The binder covers a patch of a Limosilactobacillus VOC family protein made of one helix face, adjoining loops and a stretch of strands. It is a nanobody, numbered sequentially along its chain, as is the target. The structures here are predictions, and every effect on binding is computed from them rather than measured.

Target: MRMRRLDDITIFVRDLEKSRLFYHELFDMPIIDDQSAADLVTVRCGHQLIRLRAADEAHQSMIGKAAFSMVARDSMHDIVHHFISYEVDVKEQPHQANGAEGAMEEIKIADPDNNTINVVVYQNK

Starting nanobody: DVQLVESGGGLVQPGGSLRLSCAYSGSISRYFIMDWYRQAPGKERELVAGIVIFYGGSADSTNYADSVKGRFTISRDSAKNTVYLQMNSLKPEDTAVYYCNAIFYQDGRFLNYWGQGTQVTVSS

Here is the predicted structure of the unmutated complex.
């Protein structure tokens, strides 16, 4: 058996509406399934999905424990300006790293539950 | 705290050249952005050129407004903590006050700093 790609990730959140607005508005991610009455909202990131799930009692310890990277088409210059406009909490300023497609720049930010999101840009690809 | 000092503005004929300088001082981060903006009378301030500076990292990344591509070049001299805007083939429509802008990372966030501006006038 050979896996081809990630299909989705699930993030447990404290406040579903706050997280929905964060991912939808900051990253311009379309909401493709809004089941807020069932504590679940799904947004699209390219060919993958992000499932935002309001944490029940059994999953409270999962809040704020996620870390993942997402690739932006924008320049890091424009990303920094965008984060200033949205008053984004920046955990680590832009720096060089190596990702799935080789050398990249990344900036580490916090989402509403203090999950670490790496926003990454591949230069000259 | 960061301070910016612009210089190099003046009066020049169409087709002429000028080089603007922005000297920066104070606490600086390893990654920061230096932009040149301009504002003509009665118009909104617009981005002209930007440079991303990463000490100990990759080569500098530059960007330009479409109206100045091929005519203006942004560069830096790290030994002098100075960013330059070389402006060639100047046109009357380039007449504006030119502002240096810096974005530095401090205490978990990015902060904006602005210079006082330098006048560029392109006229016969």
């Amino acid at each position: 058996m050979r896996m081809r790609r990630l299909d989705d990730i699930t993030i447990f959140v404290r406040d579903l509406e706050k997280s929905r607005l964060f991912y939808h508005e900051l990253f311009d991610m379309p909401i493709i399934d809004d089941q807020s009455a069932a504590d679940l909202v799904t947004v699209r990131c390219g060919h993958q999905l992000i499932r935002l799930r309001a944490a029940d009692e059994a999953h409270q310890s999962m809040i704020g424990k996620a870390a993942f990277s997402m690739v932006a088409r924008d320049s890091m210059h424009d990303i920094v300006h965008h984060f200033i406009s949205y008053e984004v909490d920046v955990k680590e300023q832009p720096h060089q790293a190596n990702g799935a497609e080789g050398a990249m720049e990344e900036i580490k930010i916090a989402d509403p539950d203090n999950n670490t999101i790496n926003v990454v840009v591949y230069q000259n690809k | 705290d960061v301070q910016l000092v612009e210089s190099g503005g003046g009066l020049v004929q169409p087709g002429g050249s000028l080089r603007l300088s922005c000297a920066y001082s104070g606490s600086i981060s390893r990654y920061f952005i230096m932009d040149w903006y301009r504002q003509a009378p009665g118009k909104e301030r617009e981005l002209v050129a930007g440079i991303v500076i990463f000490y100990g990292g990759s080569a500098d990344s530059t960007n330009y407004a479409d109206s100045v591509k091929g005519r203006f070049t942004i560069s830096r001299d790290s030994a002098k903590n100075t960013v330059y805007l070389q402006m060639n083939s100047l046109k009357p429509e380039d007449t504006a006050v030119y502002y240096c802008n810096a974005i530095f990372y401090q205490d978990g966030r990015f902060l904006n700093y602005w210079g006082q501006g330098t006048q560029v006038t392109v006229s016969s």

Do D35E, S58G, I103V and F110I together tend to improve or spoil binding? The binder's D35 hydrogen-bonds to target H77 and H81, and S58 to Q96, while I103 rests on H81 and I84, and F110 on V80, I84, V90, P94 and I107. They spoil predicted binding badly. No reliable complex emerges, so no single edit can be blamed.

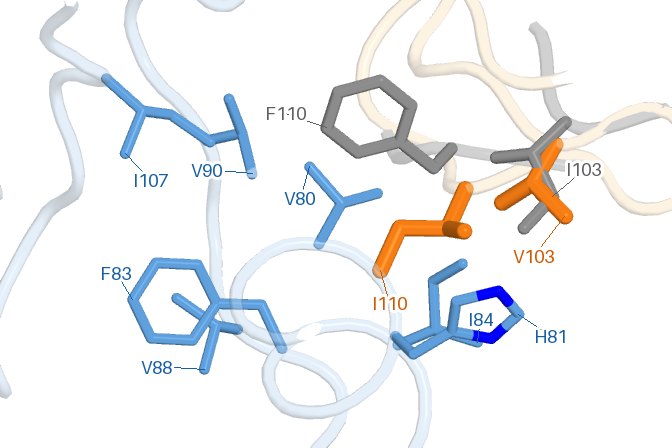
F110I and I103V overlaid on the earlier pose near V80, I84 and V90, with old side chains gray, new ones orange and target residues blue. In every panel, a dashed line is a polar contact in that particular model; the text goes by what most predictions agree on, which may be fewer bonds.

Is D35S alone, at the CDR1 partner of target H77 and H81, a stronger or weaker binder than the starting design? Weaker, by prediction, and its placement is uncertain. Serine is short and uncharged, so it probably cannot bridge two histidines as a carboxylate can.

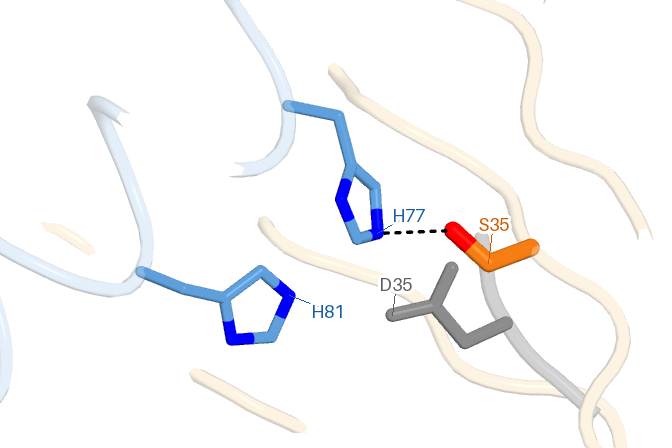
D35S beside target H77 and H81.

Does S58Y, replacing the CDR2 serine bonded to target Q96, compromise recognition? No, predicted recognition is about the same, and the starting design remains the current lead. The tyrosine finds no consistent partner, suggesting that the bond is dispensable.

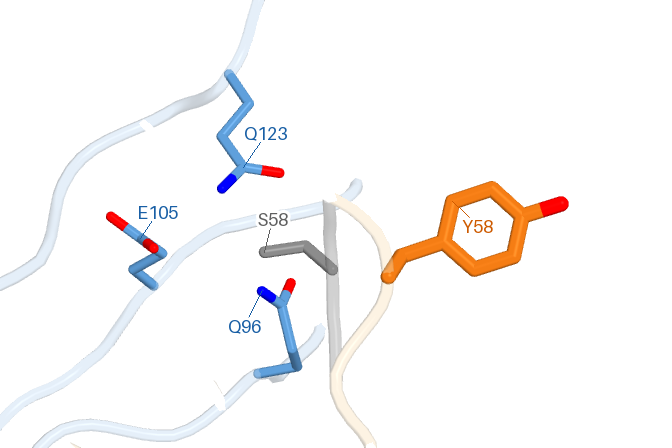
S58Y with target Q96, E105 and Q123.

Is N112M, at a CDR3 position that grazes target I84, an upgrade or a downgrade? A large predicted upgrade, and it becomes the current lead. Methionine settles against I84, plausibly covering that hydrophobic side chain better than a polar amide does. The binder's R109 also bonds to the backbone of target E87, while its Y31 leaves M76.

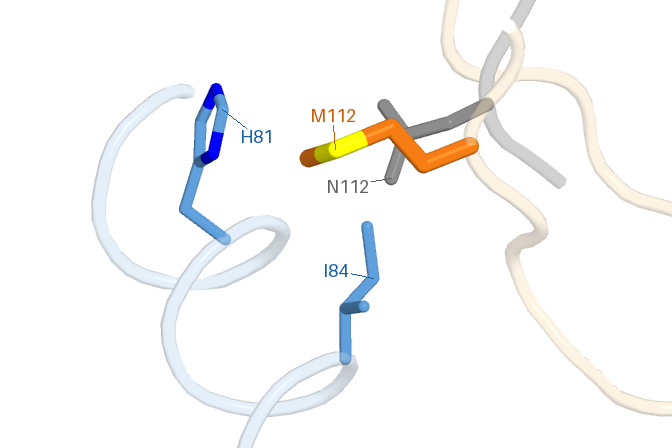
N112M next to target H81 and I84.

What do S58T, Y105V, G108N and F110Y do to binding? The binder's S58 bonds to target Q96, Y105 and G108 bond to the V90 backbone, and F110 covers V80, I84, V90 and P94. Predicted binding suffers greatly. Both bonds to V90 vanish, T58 only brushes Q96, and Y110 loses P94. Disturbing the fit between CDR3 and the V90 loop is a likely cause.

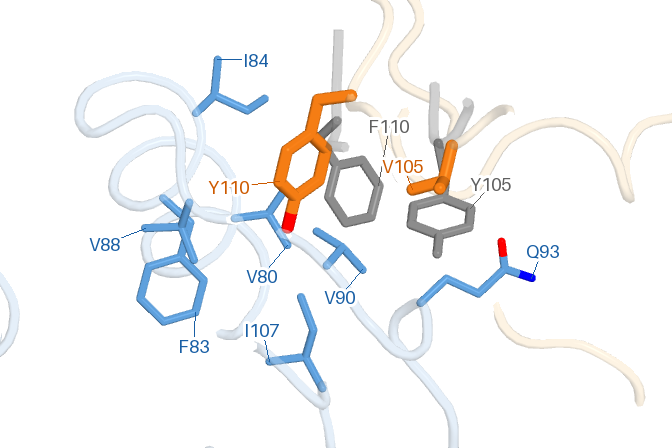
F110Y and Y105V near target V80, I84, V90 and Q93.

Is a design with F32V, F54H, Y105L and F110L stronger or weaker? The binder's F32 has no regular contact, F54 lies on target P94 and H95, Y105 on V90 and Q93, and F110 on V80, I84, V90 and P94. It is predicted to be stronger and becomes the current lead. V32 reaches V80, Q93 and P94, and H54 adds hydrogen bonds to Q96 and E105. L105 gives up tyrosine's backbone bond, and L110 keeps I84 and V90. Smaller side chains may let the loops seat more closely, but the credit belongs to the group.

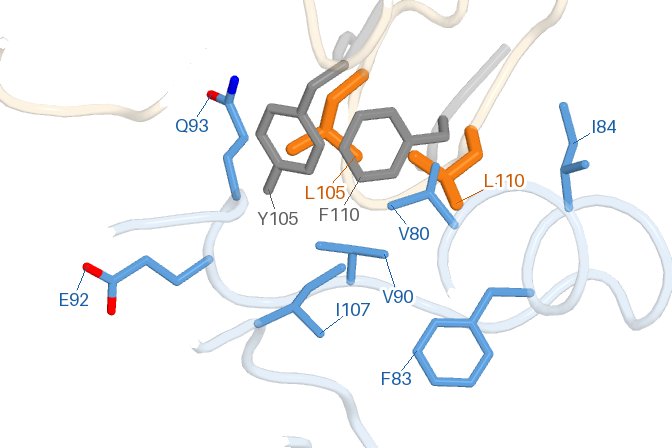
F110L and Y105L near target V80, I84, V90 and Q93.

Do D35W, V52T, H54P and Y55R compromise recognition? The binder's D35 bonds to target H77 and H81, V52 touches M76, H77 and P94, H54 spans P94 to Q96 and E105, and Y55 pairs backbones with P94. Yes, predicted recognition declines. W35 lies against the histidines without bonding, and T52 and P54 keep little or no contact. A salt bridge from R55 to target E92 and histidine bonds from the binder's Y37 apparently fail to compensate.

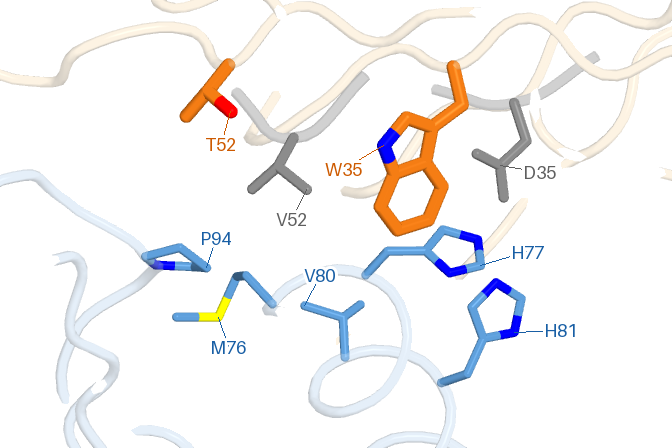
D35W and V52T with target M76, H77, H81 and P94.

Are I33M, I53V, H54Y and I103Y an upgrade or a downgrade? The binder's I33 sits on target H77 and V80, I53 skims P94, H54 bonds to Q96 and E105, and I103 meets V80, H81 and I84. A predicted downgrade. M33 reaches H81 and Y103 bonds to it, but Y103 loses V80, Y54 loses the Q96 bond, and backbone bonds to Q93 and P94 disappear. The bulkier residues may shift the neighboring loops.

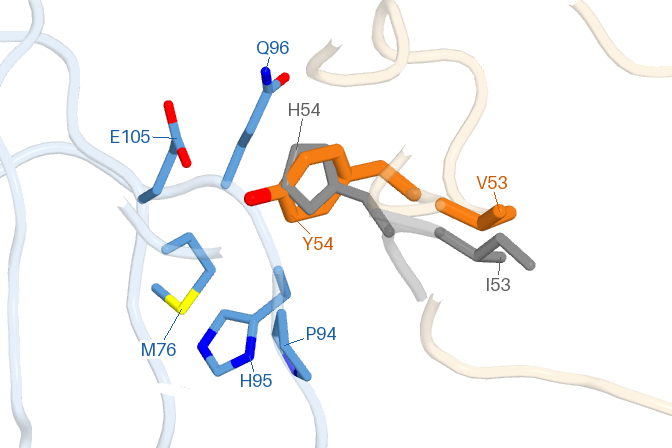
H54Y and I53V near target P94, H95, Q96 and E105.

Does Y55H, where the binder pairs backbones with target P94, tend to help or harm binding? Neither, in the model. H55 merely grazes Q93 and the pairing is gone, so that bond seems to matter little alone.

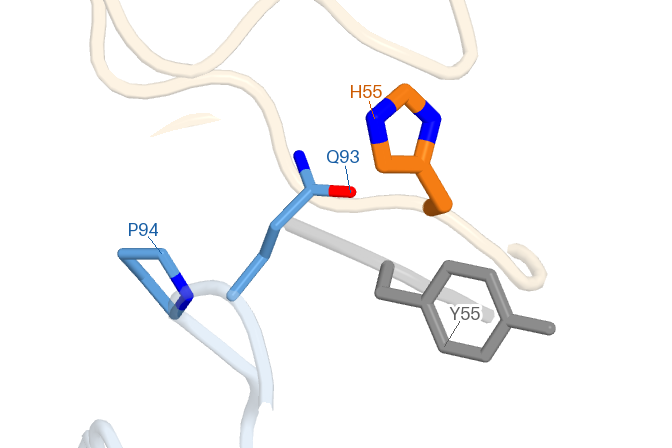
Y55H beside target Q93 and P94.

Is H54A, trimming a side chain that touches target P94, H95, Q96 and E105, stronger or weaker? It is predicted to be about on par. Alanine keeps none of those contacts, and a few others lapse too. Despite its many partners, H54 appears to contribute little.

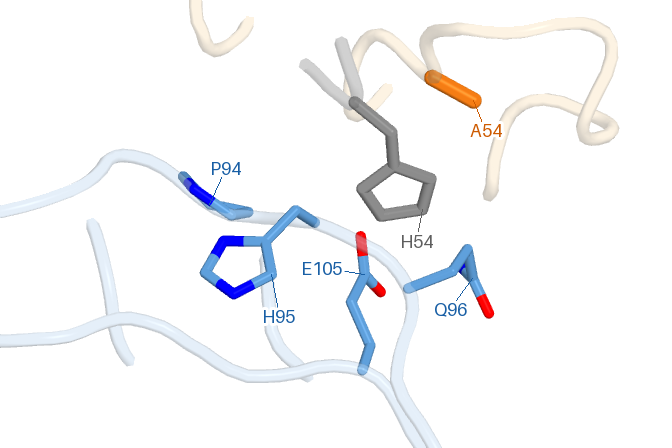
H54A with target P94, H95, Q96 and E105.

Do I33L, Y55W, L105I and L110F compromise recognition? The binder's I33 touches target H77 and V80, Y55 bonds to P94, L105 touches V90 and Q93, and L110 touches I84 and V90. Yes, predicted recognition falls sharply. L33 and I105 keep their partners, F110 adds V80 and F83, W55 loses its bond, and V32 leaves V80. These changes do not readily explain so large a drop.

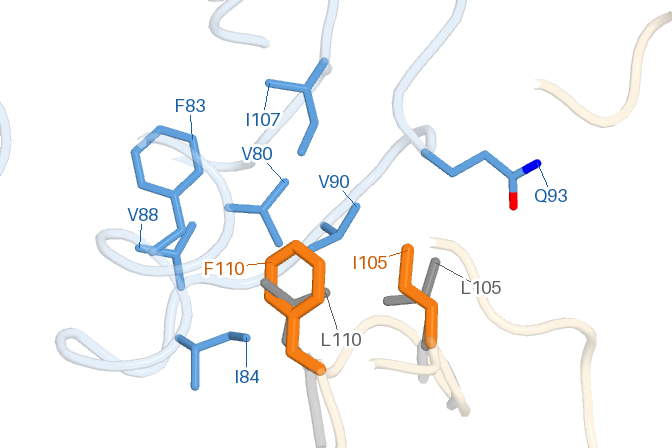
L110F and L105I near target V80, F83, I84 and V90.

Are Y31N, G50A, L110K and L111M an upgrade or a downgrade? The binder's Y31 makes a backbone bond with target Q93, G50 skims H77, L110 rests on I84 and V90, and L111 has no lasting contact. A large predicted downgrade, with no dependable binding position. A charged lysine on a hydrophobic patch is a plausible culprit, though it is not tested alone.

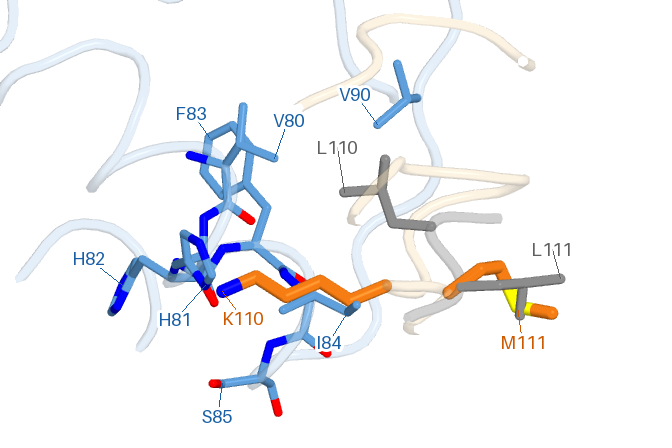
L110K and L111M overlaid on the earlier pose near target V80, I84 and V90.

How do M34I, S58G, Q106E and R109K affect binding? The binder's M34 and Q106 make no steady contact, S58 touches target Q96, and R109 forms a salt bridge with D89. They improve predicted binding, and this design becomes the current lead. K109 keeps the bridge and adds a bond to the E87 backbone. G58 hardly touches Q96, but neighboring A59 gains a backbone bond to it, perhaps through glycine's flexibility. I34 and E106 still lack partners, and no edit's share is isolated.

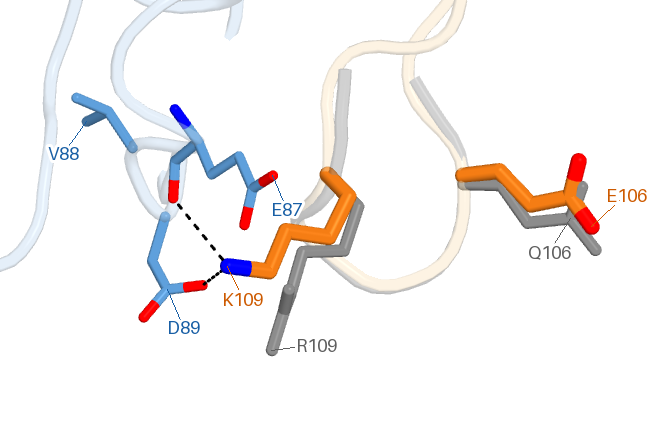
R109K and Q106E by target E87, V88 and D89.

Is a design with I33T, H54F, L105Y and M112N stronger or weaker? The binder's I33 touches target H77 and V80, H54 bonds to E105, L105 touches V90, and M112 now only brushes H81 and I84. Predicted binding is about level. T33 loses V80 and F54 the E105 bond, while Y105 bonds to the V90 and K91 backbones and N112 touches I84. Gains may offset losses, or methionine may matter less in this setting.

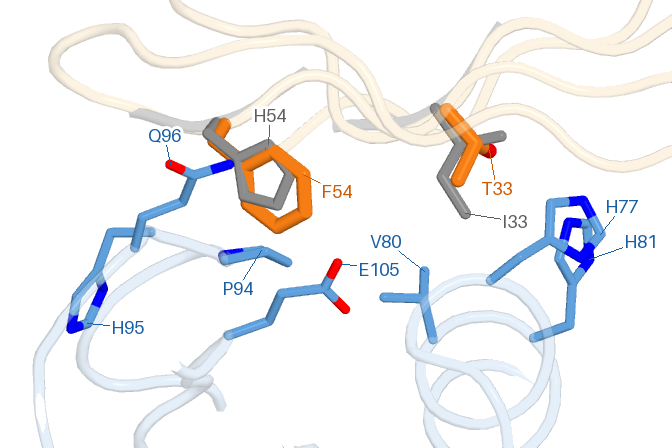
H54F and I33T with target H77, V80, P94 and E105.

Does I103P, at a CDR3 residue lying on target V80, H81 and I84, compromise recognition? Yes, severely, by prediction. Proline retains only I84. It probably leaves a gap against the helix, and may also distort the binder's backbone.

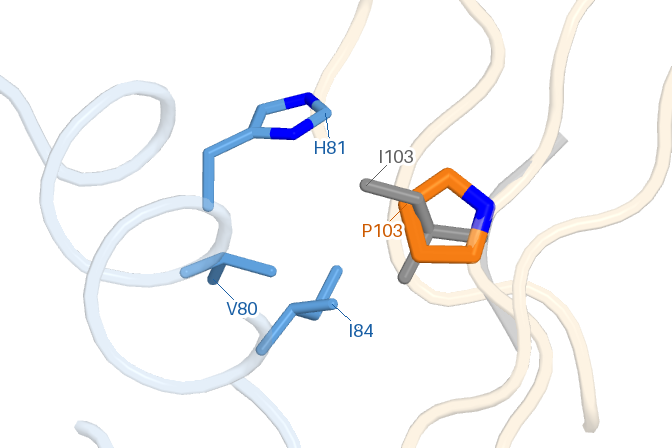
I103P facing target V80, H81 and I84.

Is D35L, replacing the aspartate bonded to target H77 and H81, an upgrade or a downgrade? A large predicted downgrade. Leucine still touches H77 but bonds to neither histidine. Since the two side chains are similar in size, polar chemistry seems to be what counts.

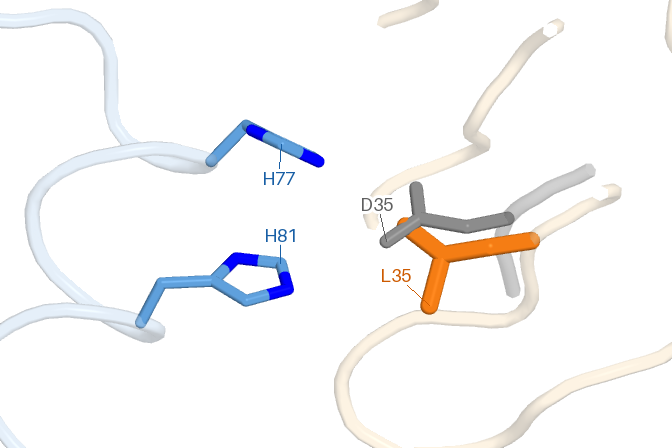
D35L beside target H77 and H81.

Do S29T, Y31M, V52I and L105V tend to improve or spoil binding? The binder's S29 makes a backbone bond with target Q93, Y31 grazes Q93, V52 touches H77, and L105 touches V90. They spoil predicted binding. M31 takes over the Q93 bond and I52 adds M76 and P94, but V105 scarcely reaches V90, and H54 and Y55 lose their hold on P94. Either loss could contribute.

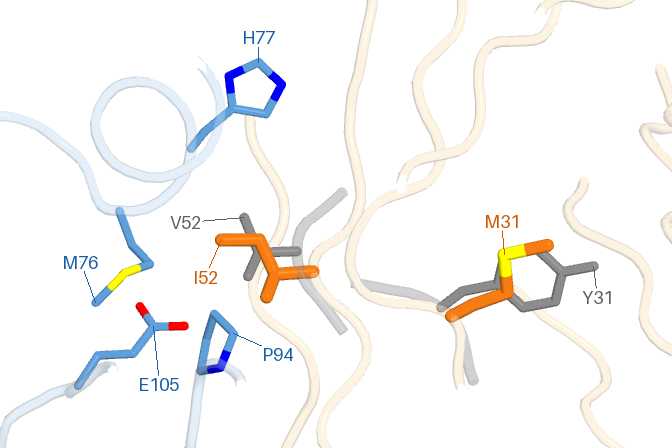
V52I and Y31M near target M76, H77 and P94.

Is a design with I33N, I53L, H54Y and M112Q stronger or weaker? The binder's I33 touches target H77 and V80, I53 skims P94, H54 bonds to E105, and M112 brushes H81 and I84. Neither; it is modelled as about equal. N33 and L53 make little or no contact, Y54 keeps the E105 bond, and Q112 rests on I84. These positions seem tolerant, at least in combination.

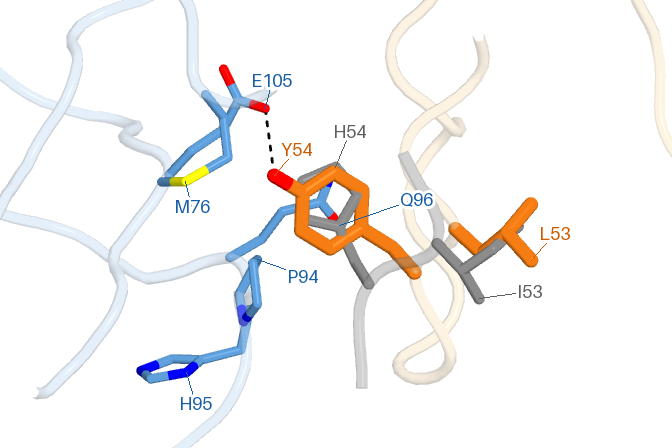
H54Y and I53L near target P94, H95, Q96 and E105.

The best design overall carries F32V, M34I, F54H, S58G, Y105L, Q106E, R109K, F110L and N112M. It is predicted to bind far better than the starting nanobody, with a confidently modelled interface.

Final nanobody: DVQLVESGGGLVQPGGSLRLSCAYSGSISRYVIIDWYRQAPGKERELVAGIVIHYGGGADSTNYADSVKGRFTISRDSAKNTVYLQMNSLKPEDTAVYYCNAIFLEDGKLLMYWGQGTQVTVSS

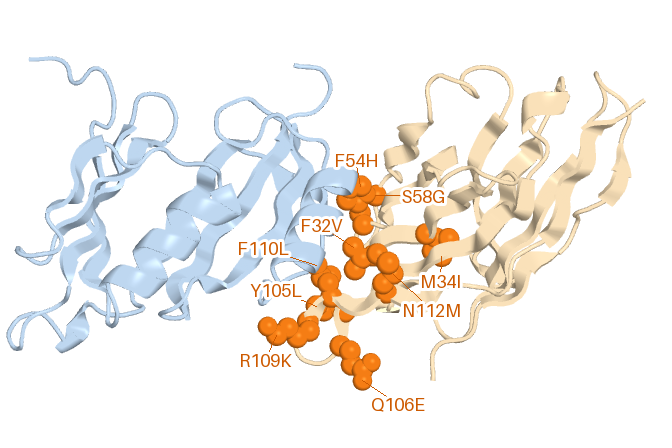
The final complex, with the target pale blue, the binder pale orange and changed side chains as orange spheres.

What does this target want from a binder? The predictions most clearly favor two anchors on its helix: aspartate at binder position 35, bonding to H77 and H81, and isoleucine at 103, covering V80, H81 and I84. Methionine at 112, near I84, gives the one large predicted gain from a single edit, although polar residues are tolerated there in later combinations.

Evidence from grouped edits favors valine at 32 against target V80 and P94, leucine or tyrosine at 105 and leucine at 110 around V90, glycine at 108 for backbone pairing with V90, and a positive charge at 109 facing D89. Binder positions 54, 55 and 58 look forgiving. The predictions argue against replacing D35 or putting proline at 103 and, less firmly, against valine or isoleucine at 105 or lysine at 110.